# Fitting a helical minibinder to FapD

How does a small protein grip a surface where charged, polar and greasy groups lie side by side? That is the problem at this site on FapD, a probable functional amyloid protease from Pseudomonas aeruginosa. A binder must cover hydrophobic surface while giving new partners to the polar groups it takes away from water. Every structure and outcome here is computed, and none comes from an assay.

The target: ATLGFPALPGGGLVYKQVQSIRERRFADLVEQKTDFSCGAAALATILEKAYGAPLDEQAVIQGMLAHADPEIVRTQGFSMLDMKRYVESMGMRARGYRIEAAQLEQLKIPAIVLMEIRGYKHFVVLQRTQGEYVYVGDPALGHKRYALTEFAKGWNGIVFAVIGQGYDRGNPLLTPPEPLTARNRLDRFKPVRDAELMEFGFIQSDFF

The 70-residue starting binder: NPFRFRPKAFDSPEEREEARKEFRKKRAEMFDVYLRYVKSPGNPEERERARREFKEFYRAYRAFMAALER

Co-folded model of the target and the binder:
């Protein structure tokens, strides 16, 4: 909406842009546009935001396909090895590290992890671990926060790290926003049990 | 839309396995559409058809992922 207040120098109307819920949900994240490309979108996020590379999801998909077995991608999506090969083809380094959940707070760079939810594997950007919470950038669902114990249940203990020149220590992936959920806004109130409210779990995609 | 996934939890091991098979089938279909789109750069009609198919698969995928969180 536009508000007619005194203008800034330069004579224009000052207005406040109403950022959509979707724009806030995916702030600083490359949103995946295909179901096979979550790894490509997660990698594009790190390359763009932590390293300043002008790459979008499509460019990363094409780069990864150059070194991947297309039949495996067709049935399983991209692997961390596919990501490693692409990053190395660009002259950078990438490595997987086995890390215990209790050590995640010591990780000070954004990384990629593979989460498994009900048998379905999905790559996300691990942005920050602070206290008992893990903040991730999900290429399909946006910014999410998990209790560390819940995160650990669906995680194989491996973080994939990109290592290279040009790392921006002040990159925005290290300061993720709080997730946009009704629960977060109501934490100071007494929550009701989910079984009492059949509407818990609504998300925008339920209406498409 | 035939790809709409319900948000409720899957109730049995058989239902979960069938959903996993359907998900893998949809992923393969989306990948095949992607490859056809990339390999047909000079045909605007095929490119537009592929774009519409991507949009439909993307909607179904988001609904499926949202249902997995429940």
């Amino acid at each position: 909406a536009t508000l007619g207040f005194p203008a800034l120098p330069g004579g224009g109307l000052v207005y406040k842009q109403v950022q959509s819920i979707r724009e806030r949900r995916f702030a600083d994240l490359v949103e995946q546009k295909t179901d096979f490309s979550c790894g490509a979108a997660a990698l594009a996020t790190i390359l763009e935001k932590a390293y300043g590379a002008p790459l979008d999801e499509q460019a990363v998909i094409q780069g990864m396909l150059a070194h991947a077995d297309p039949e495996i991608v067709r049935t399983q999506g991209f692997s961390m090895l596919d990501m490693k090969r692409y990053v190395e083809s660009m002259g950078m380094r990438a490595r997987g590290y086995r890390i215990e959940a209790a050590q995640l707070e010591q990780l000070k760079i954004p990384a990629i992890v593979l989460m498994e939810i009900r048998g379905y594997k999905h790559f996300v950007v691990l942005q920050r671990t602070q206290g008992e919470y893990v903040y991730v950038g999900d290429p399909a669902l946006g910014h999410k926060r998990y209790a560390l114990t819940e995160f650990a249940k669906g995680w194989n203990g491996i973080v994939f790290a990109v290592i290279g020149q040009g790392y921006d220590r002040g990159n925005p992936l290290l300061t993720p926003p709080e997730p946009l959920t009704a629960r977060n806004r109501l934490d100071r109130f007494k929550p009701v049990r989910d079984a009492e409210l059949m509407e818990f779990g609504f998300i925008q995609s339920d209406f498409f | 839309n035939p790809f709409r996934f319900r948000p409720k939890a899957f109730d049995s091991p058989e239902e979960r396995e069938e959903a996993r098979k359907e998900f893998r089938k949809k992923r393969a279909e989306m990948f095949d559409v992607y490859l056809r789109y990339v390999k047909s750069p000079g045909n605007p009609e095929e490119r537009e058809r592929a774009r519409r198919e991507f949009k439909e698969f993307y909607r179904a995928y988001r609904a499926f992922m949202a249902a997995l969180e429940r």

Each mutant is built on and compared with the reference, the best design so far.

## Met30→Asn + Tyr58→His + Glu69→Asp

Would these edits hurt the binder's grip? No, predicted binding holds steady. Asn30 gives up methionine's contact with the target's Thr34 and hydrogen-bonds to its Asp35. His58 moves a hydrogen bond from the target's Glu31 to the Gln32 backbone, and Asp69 keeps the salt bridge to target Lys144. The binder's Tyr61 and Arg62 lose hydrogen bonds, so gains and losses may cancel. The start remains the reference.

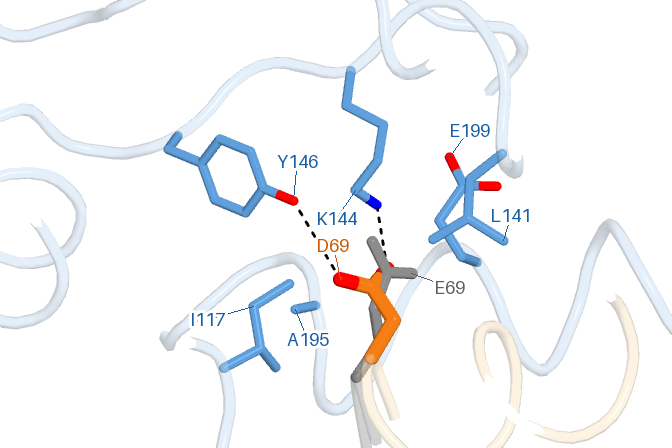
Glu69→Asp, with the old side chain gray, the new one orange, and target residues including Leu141, Lys144 and Tyr146 blue. In every panel, a dashed line is a polar contact in that particular model; the text counts only contacts that most of the models share.

## Arg20→Ile

What's the likely effect of Arg20→Ile, on the first helix? Likely no real change, so it is set aside. Arginine only grazes the target's Gly119 and Tyr120, while isoleucine rests against the Tyr120 ring. That suits a hydrophobic side chain, but hydrogen bonds rearrange elsewhere and no net benefit appears.

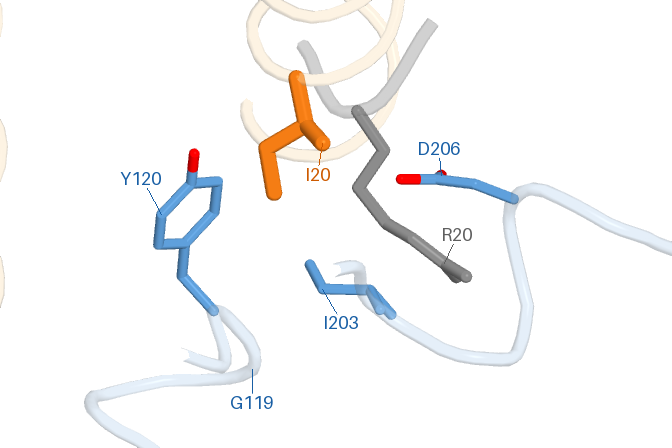
Arg20→Ile with the target's Gly119 and Tyr120.

## Tyr58→Asp

Assume Tyr58→Asp enters the second helix. Is binding predicted to drop? Yes, it is, and tyrosine stays. Its ring lies against the target's Lys33 and its hydroxyl bonds to Glu31. The mutant cannot be placed reliably, so losing the ring and bringing negative charge toward that glutamate are only plausible causes.

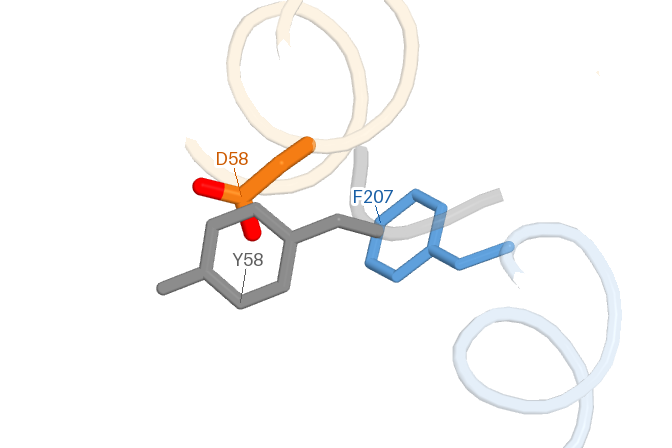
Tyr58→Asp, with the old binder laid onto the new pose and the target's Phe207 drawn.

## Arg20→Leu + Met30→Asn + Tyr58→His

What happens to binding if we go with these three? It is predicted to improve, and this mutant becomes the reference. In a shifted pose, Leu20 covers the target's Gly119 and Tyr120, while Asn30 and His58 again hydrogen-bond to target Asp35 and the Gln32 backbone. It is tempting to credit leucine, but the earlier mutant with Asn30 and His58 also carried Asp69, so no edit is isolated.

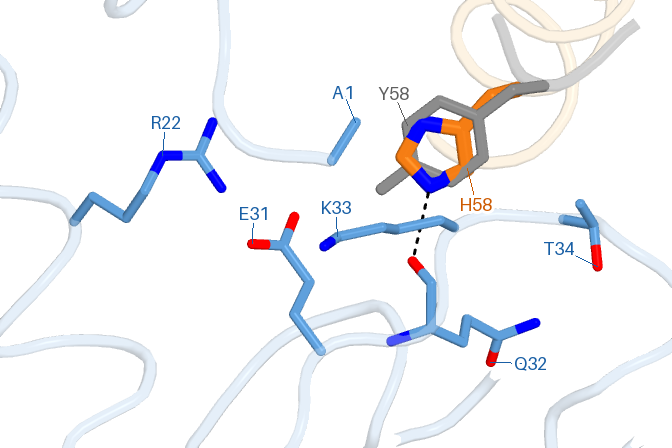
Tyr58→His with the target's Glu31, Gln32, Lys33 and Thr34.

## Glu69→Asp

If Glu69→Asp goes in alone, is the complex more or less stable? About equally stable in the prediction, so the reference stands. Both acids reach the target's Lys144 and Tyr146. The shorter one trades contact with target Ile117 for Leu141 and avoids the like charge of Asp138, apparently to little effect.

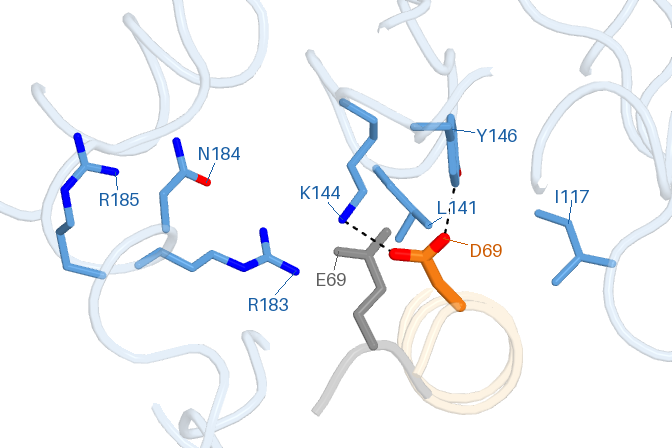
Glu69→Asp with the target's Ile117, Leu141, Lys144 and Tyr146.

## Phe57→His

Would Phe57→His, on the second helix, hurt the grip? No, it is predicted to improve it, and we carry it forward. Either ring only brushes the target's Asp35, so direct contacts do not explain the gain. The effect may be indirect: the pose shifts, the binder's Phe23 meets target Asp35, its Tyr34 meets target Leu65, and its Arg27 regains a hydrogen bond to the target's Thr75 backbone.

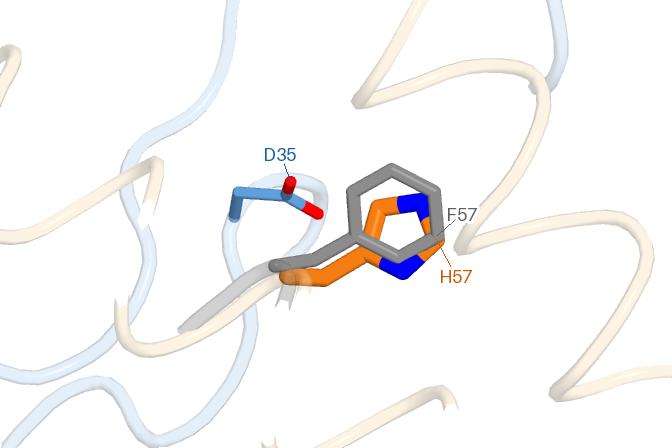
Phe57→His with the target's Asp35, the old binder overlaid on the new pose.

## Glu69→Asp

Assume Glu69→Asp is introduced again, now with His57 present. Is binding predicted to drop? No, it is predicted to rise, giving a new reference. In this background Glu69 only touches the target's Leu141. Aspartate keeps that contact and restores the salt bridge to Lys144, while the binder shifts and its His58 bonds to the target's Lys33 backbone. The same edit was neutral earlier, so its value seems to depend on the surrounding pose.

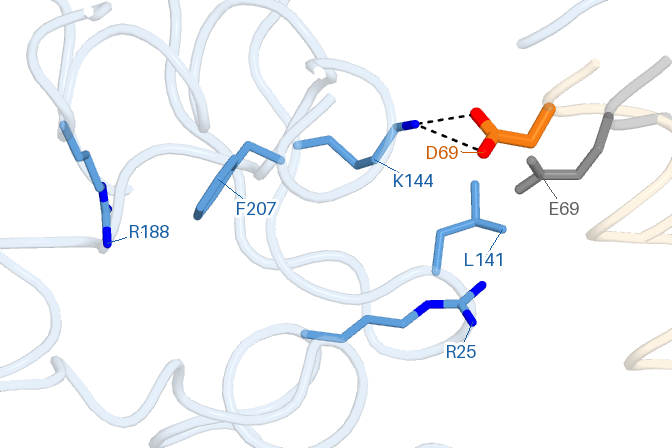
Glu69→Asp with target residues including Leu141 and Lys144.

## Tyr34→His

What's the likely effect of Tyr34→His, on the first helix? Likely a loss in binding, so we keep tyrosine. It nestles among the target's Phe36, Ile61 and Leu65 and hydrogen-bonds to Gln58. Of these, histidine reaches only Phe36. A smaller, more polar ring probably covers this greasy patch too poorly.

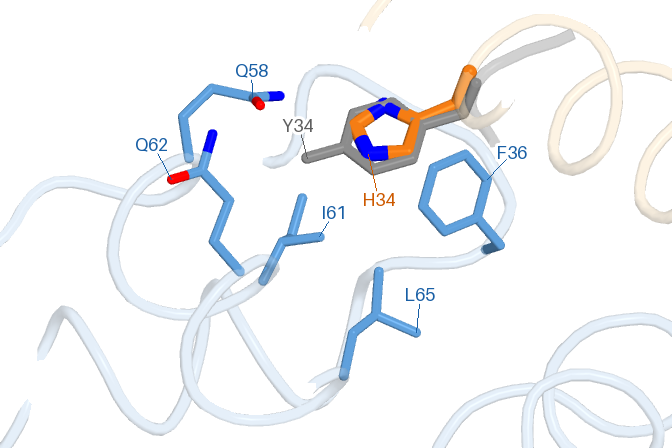
Tyr34→His with the target's Phe36, Gln58, Ile61 and Leu65.

## Leu20→Ile + Asn30→Arg + Tyr34→Asp

With these edits, is the complex more or less stable? It is predicted to be far less stable, and the reference stands. The binder sits differently: Ile20 finds no lasting partner, Arg30 leaves the target's Asp35 for Pro191 and Val192, near the like charge of Arg193, and the binder's Asp34 touches only target Thr34. Offering a charge to the hydrophobic patch is a likely cause, though the edits cannot be separated.

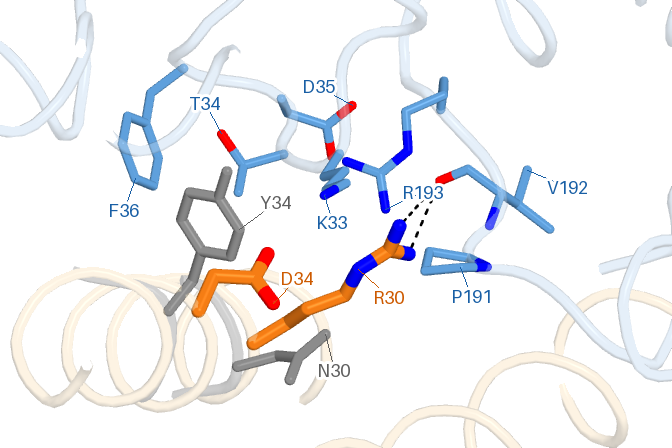
Tyr34→Asp and Asn30→Arg, the old binder overlaid on the new pose, with the target's Thr34, Asp35, Pro191 and Arg193.

## Asp69→Trp

What happens if we go with Asp69→Trp? Predicted binding is roughly unchanged, and aspartate stays. Tryptophan gives up the salt bridge but spreads over the target's Ile117, Tyr120, His122 and Leu141 and hydrogen-bonds to Tyr146. As the pose shifts, the binder's His58 loses target Lys33. The added packing may simply repay those losses.

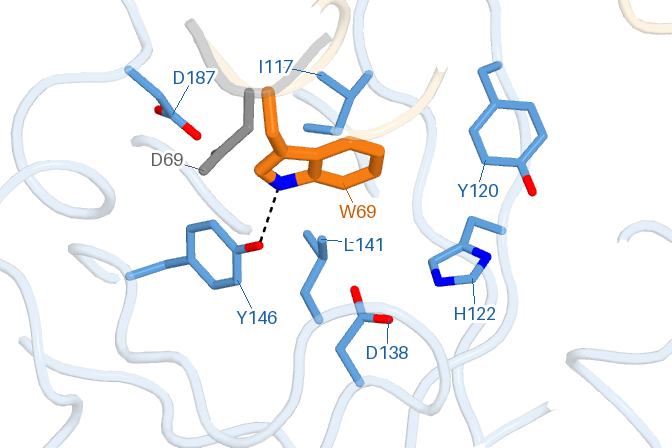
Asp69→Trp, the old binder overlaid on the new pose, with the target's Ile117, Tyr120, His122, Leu141 and Tyr146.

## Tyr34→Phe + Tyr61→Phe + Asp69→Leu

If these edits remove three polar groups, is the complex more or less stable? About equally stable, as modelled, so none is kept. Both phenylalanines preserve the tyrosines' packing while losing hydrogen bonds to the target's Gln58, Gln32 and Tyr120. Leu69 still touches target Leu141, without a salt bridge. This suggests that packing matters more here than those polar links, perhaps because water competes for them.

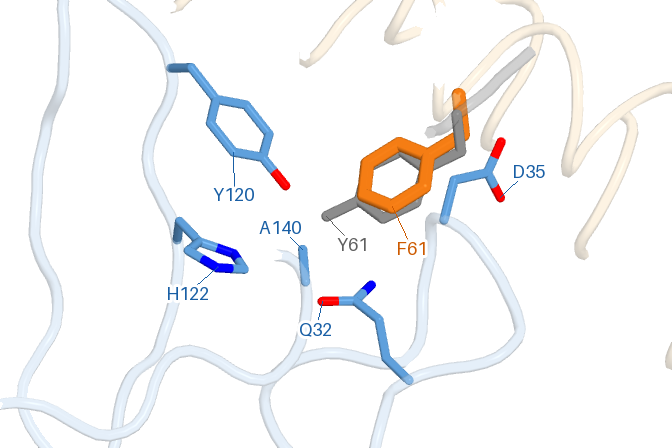
Tyr61→Phe with the target's Gln32, Asp35, Tyr120 and Ala140.

## Leu68→Trp

Would Leu68→Trp, near the binder's end, hurt its grip? No, binding is expected to hold steady, and leucine stays. Both side chains lie against the target's Ile117, Arg118 and Tyr120. Tryptophan adds a hydrogen bond to the backbone of that isoleucine, but leucine may already cover the useful surface.

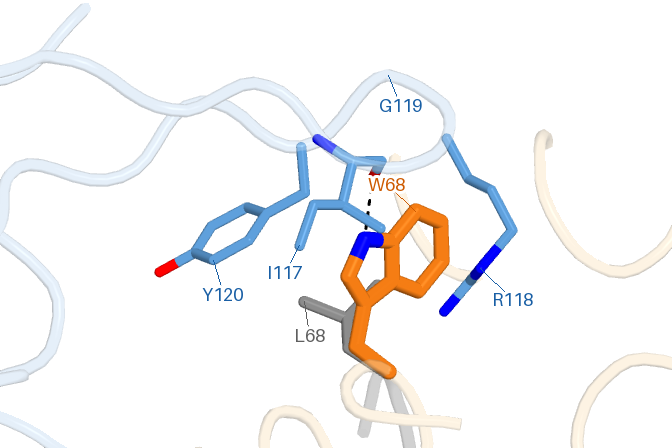
Leu68→Trp with the target's Ile117, Arg118, Gly119 and Tyr120.

## His58→Val

What's the likely effect of His58→Val? Likely a large loss in binding, so histidine stays. Valine touches the target's Lys33 and Thr34 but cannot make histidine's hydrogen bond to the Lys33 backbone. The binder's Asn30 and Tyr61 also lose contacts with this loop. Together with the aspartate result, this suggests a preference for a ring that can donate a hydrogen bond.

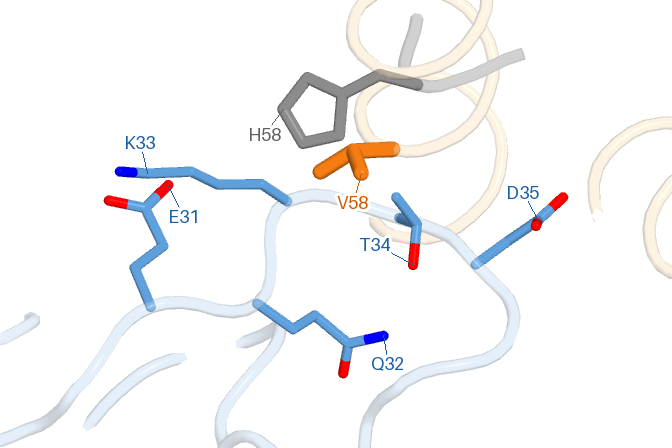
His58→Val with the target loop from Glu31 to Asp35.

## Leu20→Ile + Ala28→Val + His58→Tyr

Assume all three are introduced. Is binding predicted to drop? Yes, and the reference is retained. Ile20 still meets the target's Gly119 and Tyr120, and Val28 still meets target Arg74. Tyr58 stays against target Lys33 but bonds to Glu31 and the Gln32 backbone instead. The binder's Phe23 loses target Asp35 and Tyr120, which may matter, but no single edit can be blamed.

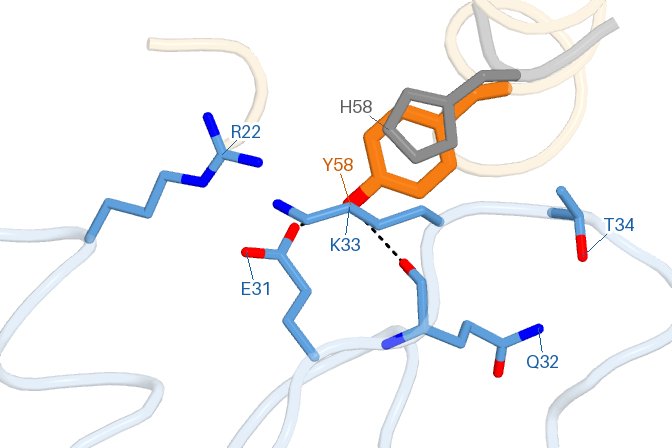
His58→Tyr with the target's Glu31, Gln32 and Lys33.

## The overall best, and what FapD favors

The best of the series carries Arg20→Leu + Met30→Asn + Phe57→His + Tyr58→His + Glu69→Asp. Its predicted binding is far better than the start's, and its interface is modelled with confidence.

Its sequence: NPFRFRPKAFDSPEEREEALKEFRKKRAENFDVYLRYVKSPGNPEERERARREFKEHHRAYRAFMAALDR

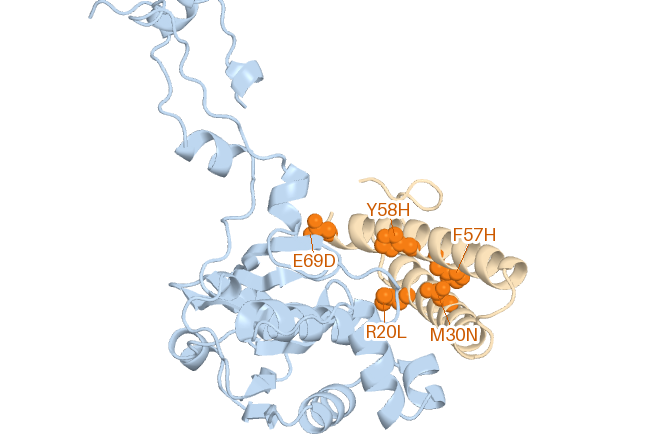
The whole final complex, with the target pale blue, the binder pale orange, and side chains that differ from the start as orange spheres.

So what does this target want? On the binder's first helix, the predictions favor a large aromatic ring at position 34, against the target's Phe36, Ile61 and Leu65. Leucine at 20, over target Gly119 and Tyr120, and asparagine at 30, bonded to target Asp35, are favored as a set with histidine at 58.

On the second helix, they favor that histidine bonded to the target's loop backbone, and another at 57, whose role is unexplained. Leucine suffices at 68. At 69, aspartate beats glutamate only with His57 present, and hydrophobic replacements are tolerated. The binder's Phe23, Arg27, Phe31, Asp32, Phe64 and Met65 also carry the modelled interface, though none is varied, and position 61 appears to accept tyrosine or phenylalanine.

The predictions argue against smaller polar side chains at 34 and against valine or aspartate at 58, and they give no reward for tryptophan's extra bulk at 68 or 69.